The surface that the binder covered on this target, a rhodanese-related sulfurtransferase from Saccharomycetales, was a helical stretch and its neighboring loops, where hydrophobic and charged side chains lay side by side. All structures and binding effects described here were computed, and only experiments could confirm them.

Target sequence: MYREKKSYSVLTESPEAKLYTYEDVKKLATNPESHPETVLVDVREPIEFSEGHIPGAINLPFKTSPGALELNEDDFLESFGFEKPSRDKELVFYCLGGVRSTAAEELARTFGYNKRGNYVGSYEDWVANENKK

Starting minibinder: LKIFALQNSEELDKLIKKIEKEVKGYKGVEEKIEKIIEIVRKEMKDYNINFRLLMKKKEEAALDVRLKKGNKEYMLIIIVEKQ

Predicted complex (target, then binder):
Amino acid sequence: MYREKKSYSVLTESPEAKLYTYEDVKKLATNPESHPETVLVDVREPIEFSEGHIPGAINLPFKTSPGALELNEDDFLESFGFEKPSRDKELVFYCLGGVRSTAAEELARTFGYNKRGNYVGSYEDWVANENKK
Amino acid sequence: LKIFALQNSEELDKLIKKIEKEVKGYKGVEEKIEKIIEIVRKEMKDYNINFRLLMKKKEEAALDVRLKKGNKEYMLIIIVEKQ
Repeated sequence: MYREKKSYSVLTESPEAKLYTYEDVKKLATNPESHPETVLVDVREPIEFSEGHIPGAINLPFKTSPGALELNEDDFLESFGFEKPSRDKELVFYCLGGVRSTAAEELARTFGYNKRGNYVGSYEDWVANENKK
Repeated sequence: LKIFALQNSEELDKLIKKIEKEVKGYKGVEEKIEKIIEIVRKEMKDYNINFRLLMKKKEEAALDVRLKKGNKEYMLIIIVEKQ
């Protein structure tokens, strides 16, 4: 009987992100005034965002700016042109297919954002569902 | 390949450069992850090392690497892409 000498440690002191569905995100996108404490965060790169994104999302490009939420409020504003979300907000991350958003959610946890969501289906799922009509 | 490091040091910069250089020769996501783990274990052998696969898909994966030795602590998030 054997296993690797050094097992992975799991960070278990923060809650795991809430998993969002298309229906959950659709409610956020169509009713922003009913969800002022929730921020939808697109972590795709700016070109992807400019070609189409979920309504109401802010863009924090993961590959270009993975440390965005570590910046203080003034540096964040200078870099992105909008205010850094306060730490009491729920951040709901999405990307194209769920990998970058899962990484971004983990970084947000490290930077003190304890309310986090992940729309793992992401923009692929969004487009698929929006086209069903 | 995209690597984010929470801390800055010459030791960490050297590790990152080695990962970037040696992983280029691999095509698949799984092969790249295995090579990354190999490099980190060899180069940081004096550290307590924790690897966590956050998400893996056919063409992309996210790997969390935590390194601890005494009061030193490093965090890497690595996005691995199929070539």

The 83-residue binder faced the target with a four-stranded sheet. Its first strand laid K2 and F4 against the target loop bearing K63, P66 and G67. Its middle strands crossed the target helix running from V99 to F111, where binder R52 and R66 both formed salt bridges with target E106. Each variant was built on the template, meaning the best design so far, and compared with it. All mutations were in the binder.

F51→L/M55→N gave a predicted loss. L51 still touched target Y8 and added backbone hydrogen bonds to S9. In the second strand, N55 kept the methionine's contacts with target V99 and T102 while hydrogen bonding to T102 and the G98 backbone. New hydrogen bonds need not pay, since polar groups must shed water to form them.

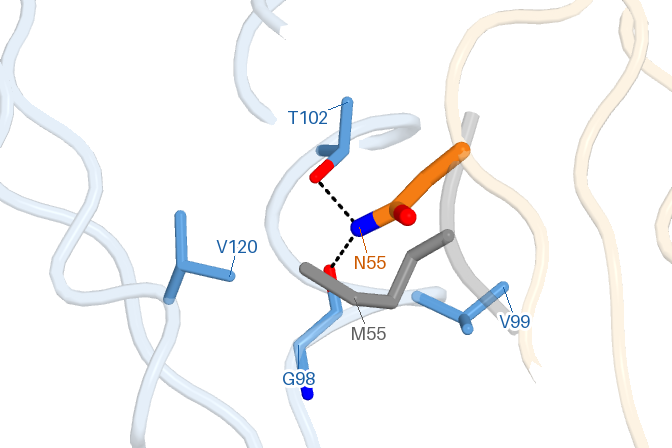
M55→N beside target G98, V99 and T102, with the old side chain gray, the new one orange and target residues blue. Each close-up shows one of several predicted models, with close polar atoms joined by dashes; the text goes by what most predictions agree on, which may be fewer bonds.

F4→Q/M75→H scored below the template. The F4 ring had spanned target P66, G67, L107 and F111, whereas glutamine reached only P66 and L107. In the fourth strand, H75 gave up the methionine's hold on L107 and merely grazed E106 and T110. Thinner cover of this hydrophobic patch was a plausible cause.

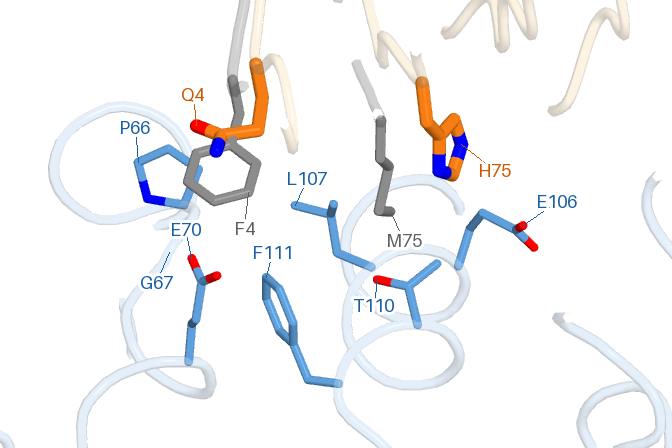
F4→Q/M75→H near target P66, G67, L107, T110 and F111.

N50→L/F51→Q/R52→L/L54→T, all in the second strand, brought a predicted loss. The binder shifted, and these positions no longer held target Y8, L11 or E106. Leucine could not replace the arginine's salt bridge, and threonine was shorter than the leucine it displaced. A new bridge from binder K57 to target E124 apparently did not compensate.

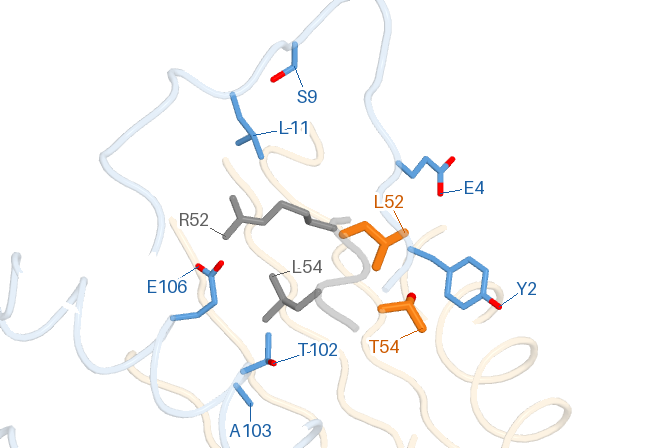
R52→L/L54→T with target L11, T102, A103 and E106.

R41→S/R52→K/M55→A scored level with the template. Binder position 41, on the second helix, lost its salt bridge to target E4, and K52 made no lasting contact. Even alanine at 55 still touched target V99 and T102, while binder L54 reached A103 and E60 paired with K63. These additions may have offset the missing bridges.

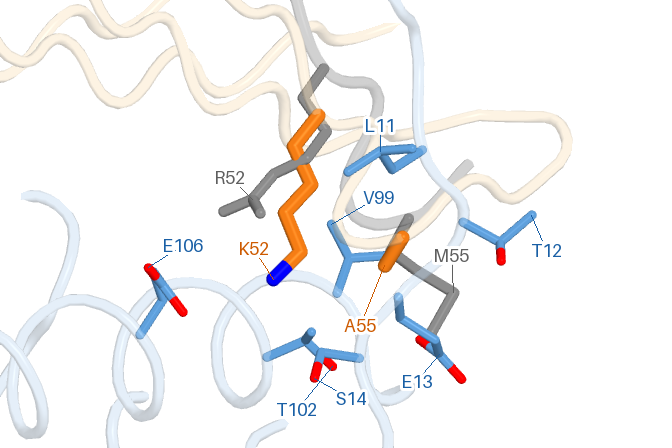
M55→A/R52→K among target L11, V99, T102 and E106.

With F4→I/Q7→D/R52→K/I77→L, the design fell below the template. In a shifted pose, I4 traded target G67 and F111 for F62, and L77 added A103 to its contact with L107. Position 7 stayed clear of the target, and K52 again let go of L11 and E106. No mutation could be singled out.

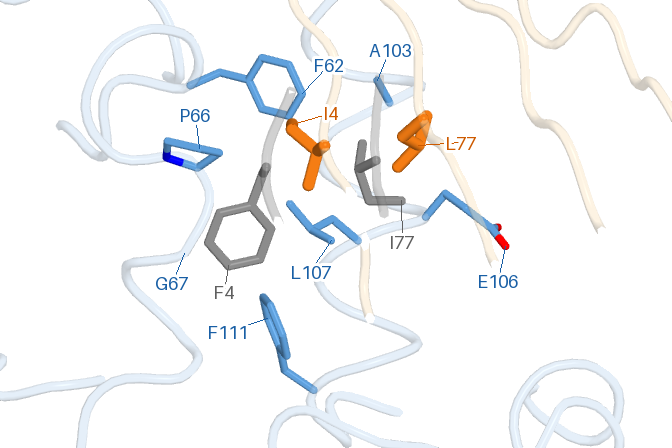
F4→I/I77→L against target F62, P66, A103 and L107.

A predicted loss followed K2→R/N48→K/R52→K. R2 kept the hydrogen bond to the target K63 backbone but came off P66, K52 lacked the arginine's contacts, and position 48 remained outside the interface. Because R52→K had already appeared in a neutral variant, its effect probably depended on its partners.

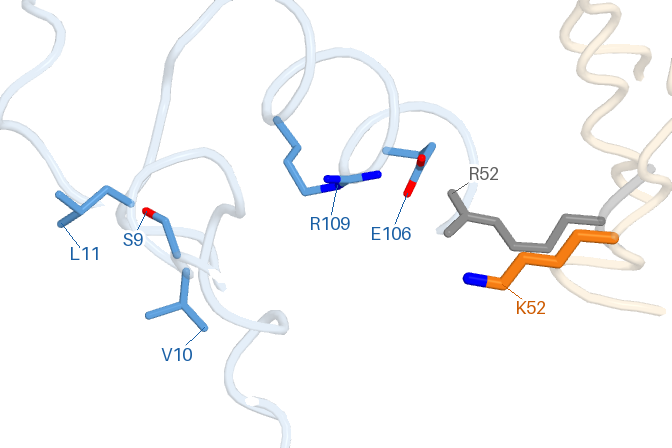
R52→K near target L11, E106 and R109.

F4→I/R41→S left the prediction about unchanged. I4 lay on target F62 and P66, and binder L6 took up the contact with L107. S41 touched target K6 in place of the bridge to E4. The ring at position 4 thus seemed replaceable here, perhaps because a neighbor covered part of its patch.

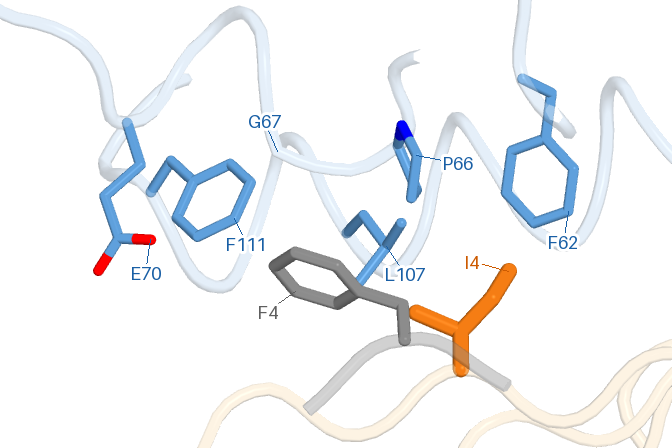
F4→I with target F62, P66, G67, L107 and F111.

R52→K/L54→M/E60→D/R66→K scored far below the template, and no reliable bound structure emerged. The original residues had supplied both bridges to target E106, packing against that same glutamate, and a bridge to R100. Every charge was preserved, so side-chain reach and shape may have mattered: aspartate is shorter than glutamate, and lysine offers fewer hydrogen bonds than arginine.

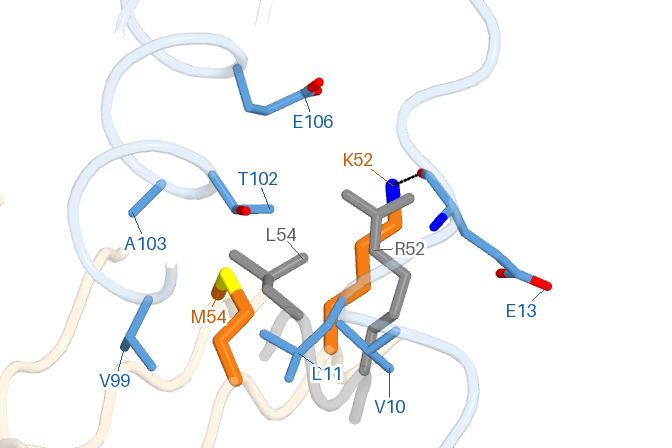
L54→M/R52→K near target L11, T102, A103 and E106.

I37→K/M75→Q produced a predicted gain and became the template. Binder position 37, on the second helix, had only brushed target Y8 and now made no stable contact. Q75 left target L107 to sit lightly by E106 and T110. As the pose shifted, binder L6 moved from F111 onto L107 and T110. Glutamine may have suited this polar edge, but histidine had sat similarly in a losing variant, and the contacts did not clearly explain the gain.

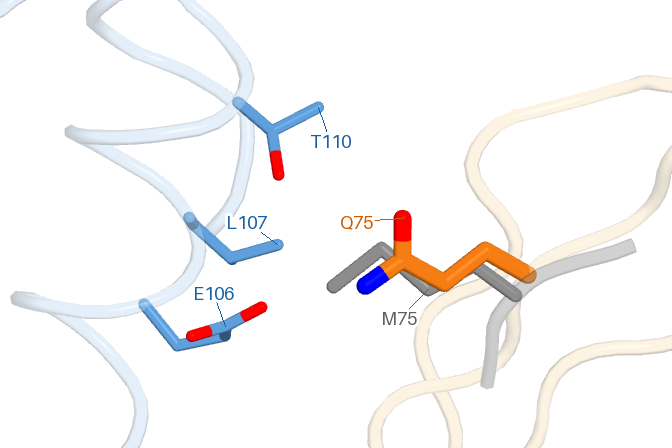
M75→Q beside target E106, L107 and T110.

R52→E/I79→A led to a large predicted loss, with no dependable placement of the binder. R52 had bridged to target E106, where a glutamate would be expected to repel. Alanine also removed most of the fourth-strand side chain that had rested on target F62. Either change could have been responsible.

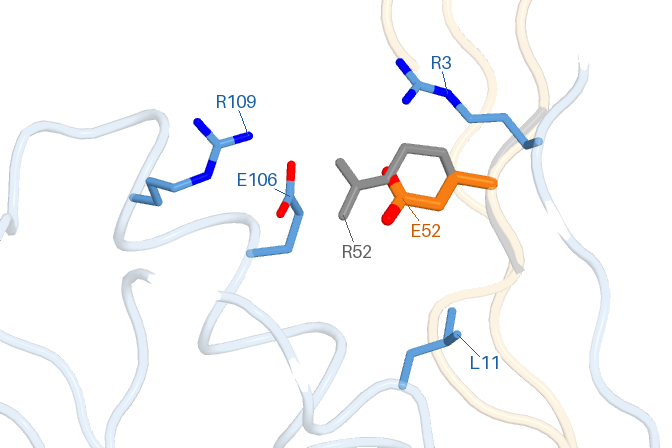
R52→E near target L11, E106 and R109, with the variant laid onto the template's pose.

F4→W/L54→M/A61→Y fell far below the template and could not be positioned with confidence. Tryptophan enlarged a ring already in contact with target P66, G67, L107 and F111, and methionine replaced the leucine against E106. Tyrosine added much bulk where alanine had just reached V99. Crowding was possible, though no trustworthy structure showed it.

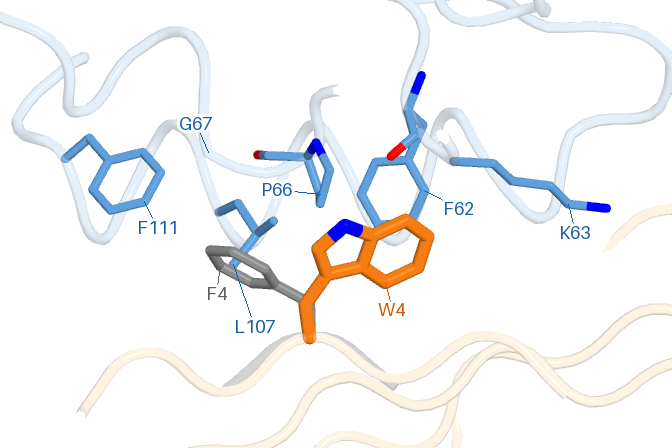
F4→W by target P66, G67, L107 and F111, with the variant superposed on the template's pose.

K37→D/F51→I made little predicted difference. The pose shifted, but neither position held the target before or after, which probably explained why even a charge reversal was tolerated.

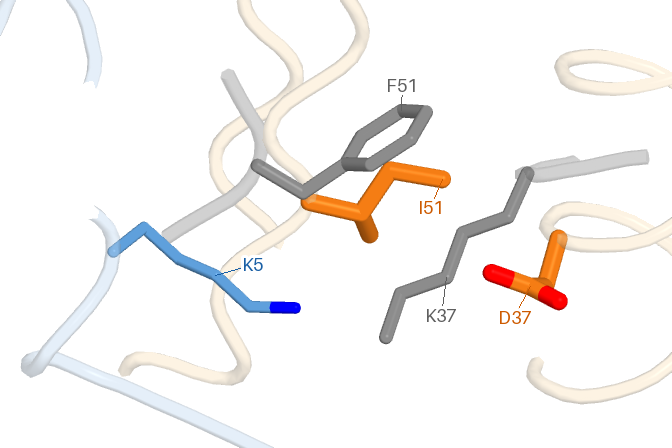
F51→I/K37→D with target K5.

For R52→E/K56→D/A62→V/I79→L, the predicted loss was large. The binder adopted a different pose, in which neither E52 nor D56 engaged the target. V62 moved from the vicinity of target V99 and A103 to L107 and T110, and L79 left F62 for L107. A glutamate facing target E106 was again a suspect, although both variants carrying it had also altered position 79.

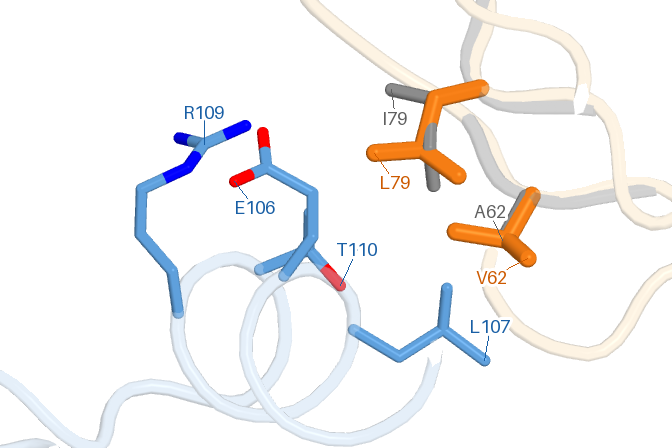
I79→L/A62→V near target L107 and T110, with the old binder laid onto the new pose.

K2→F/M55→K/K82→E scored above the template and replaced it. F2 gave up the hydrogen bond to the target K63 backbone but lay against F62, K63 and P66, while binder F4 lost G67 and F111. K55 kept target V99 and T102, though not V120, and loop position 82 stayed out of contact. The new ring on the hydrophobic loop was an appealing explanation, but it was not tested alone.

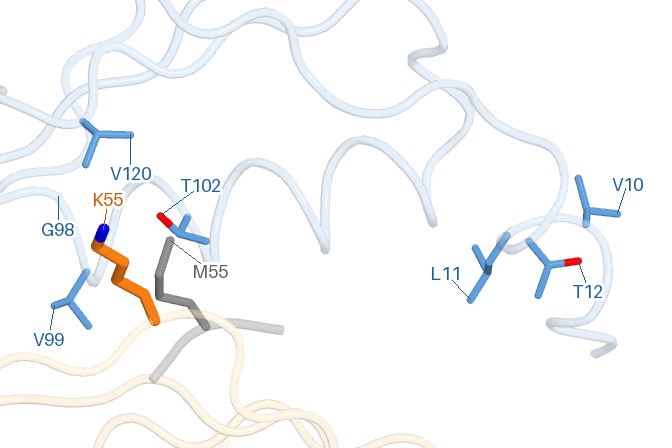
M55→K with target V99, T102 and V120.

K56→E/E59→D was roughly neutral in the prediction. These positions, in the second strand and the following loop, made no steady contact in either form, consistent with the lack of effect.

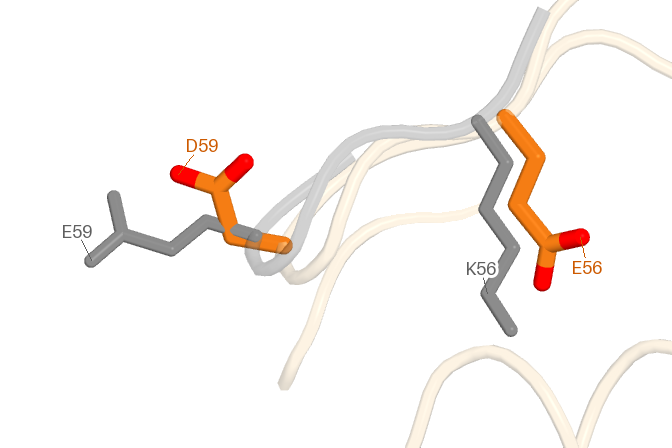
K56→E/E59→D, with no target residue near enough to be drawn.

F4→I/R52→T/R66→Y registered a predicted loss. I4 kept target P66 and L107 and added F62, but binder F2 slipped off P66 as the pose shifted. T52 made no contact and Y66 lay against target V10, so both bridges to E106 disappeared. A new hydrogen bond from binder Q75 to E106 was probably a poor substitute.

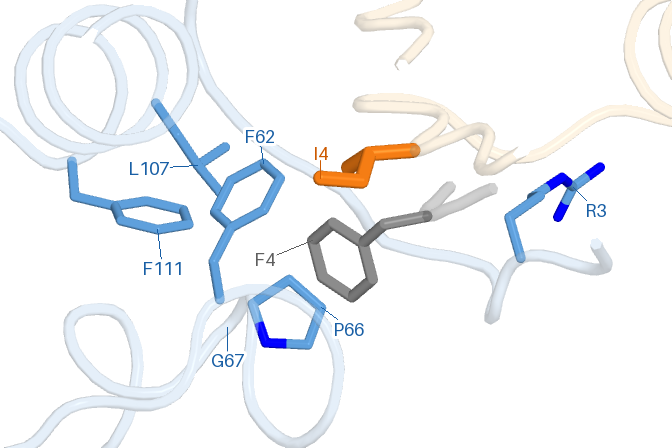
F4→I among target F62, P66 and L107.

F4→D/L54→F/A61→N/R66→W came out far below the template, without a credible complex. Aspartate put a charge where the ring had covered target P66 and L107, and asparagine put a polar group near V99. Beside target E106, two bulky aromatics replaced a packing leucine and a bridging arginine. Any of these could have disrupted the fit.

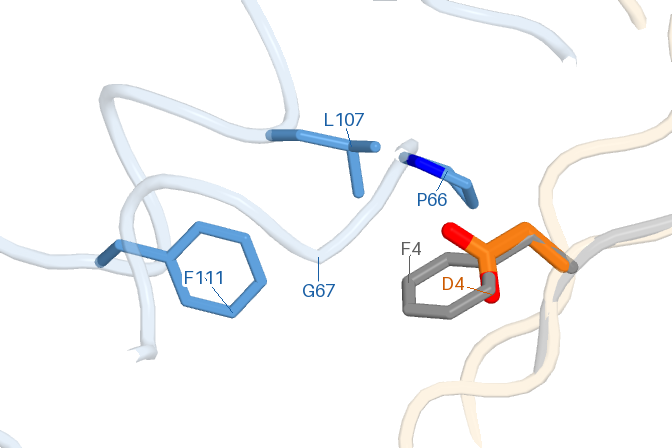
F4→D near target P66 and L107, with the variant overlaid on the template's pose.

L6→P/K32→R/R52→K/I78→M yielded a predicted gain and was carried forward. In the loop after the first strand, P6 exchanged target Y8, L107 and T110 for F111. K52 lost the bridge to target E106 and remained near the like-charged R109, while positions 32 and 78 made no contact. Binder F4 regained target G67, A62 settled on A103, and D64 on E106 despite their shared charge. Proline may have stiffened the loop and helped the sheet seat, although its contribution was not isolated.

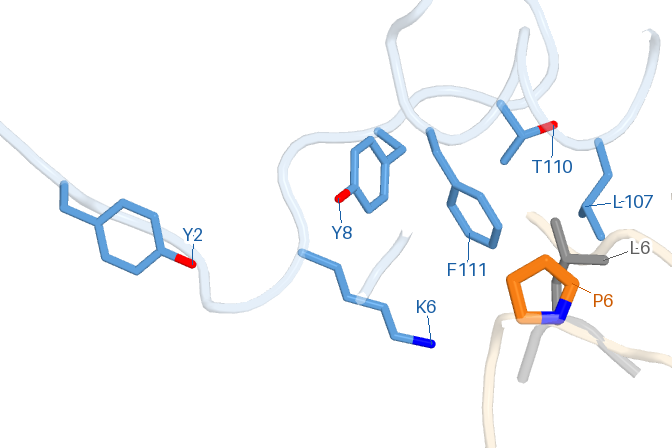
L6→P with target Y8, L107, T110 and F111.

That variant was the best overall and scored far above the starting design, with a confidently predicted interface. It carried K2→F/L6→P/K32→R/I37→K/R52→K/M55→K/M75→Q/I78→M/K82→E.

Final sequence: LFIFAPQNSEELDKLIKKIEKEVKGYKGVEERIEKIKEIVRKEMKDYNINFKLLKKKKEEAALDVRLKKGNKEYQLIMIVEEQ

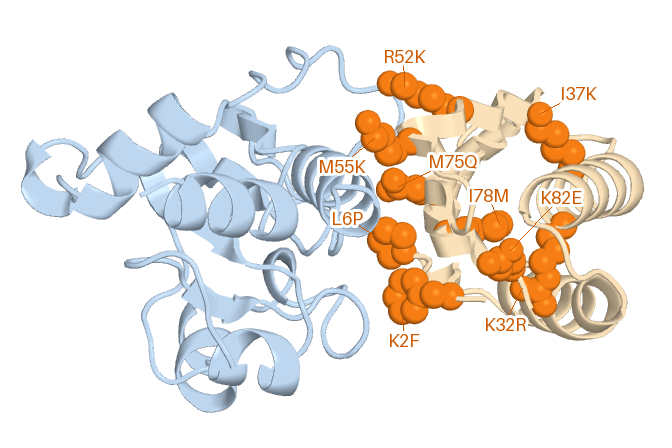
The final complex, with the target pale blue, the binder pale orange and side chains that differ from the start as orange spheres.

The predictions favored hydrophobic cover over target F62, P66, L107 and F111, supplied by phenylalanines at binder positions 2 and 4, proline at 6, and isoleucines at 77 and 79. Along the target helix, they favored L54 against T102 and E106, small alanines at 61 and 62, and polar Q75 hydrogen bonding to T110. Position 55 accepted alanine or lysine against target V99 and T102. The best design paired binder R66 with target E106, K57 with E124, and E81 with K63. Every variant that replaced R66 or L54 lost ground, whereas R52 could give way to lysine in some settings.

The choices to avoid, on these predictions, were glutamate at binder position 52, a polar or oversized residue at 4, larger side chains at 61 and 62, and removing both bridges to target E106 from the later template. Since mutations always came in groups, each of these preferences remained an inference.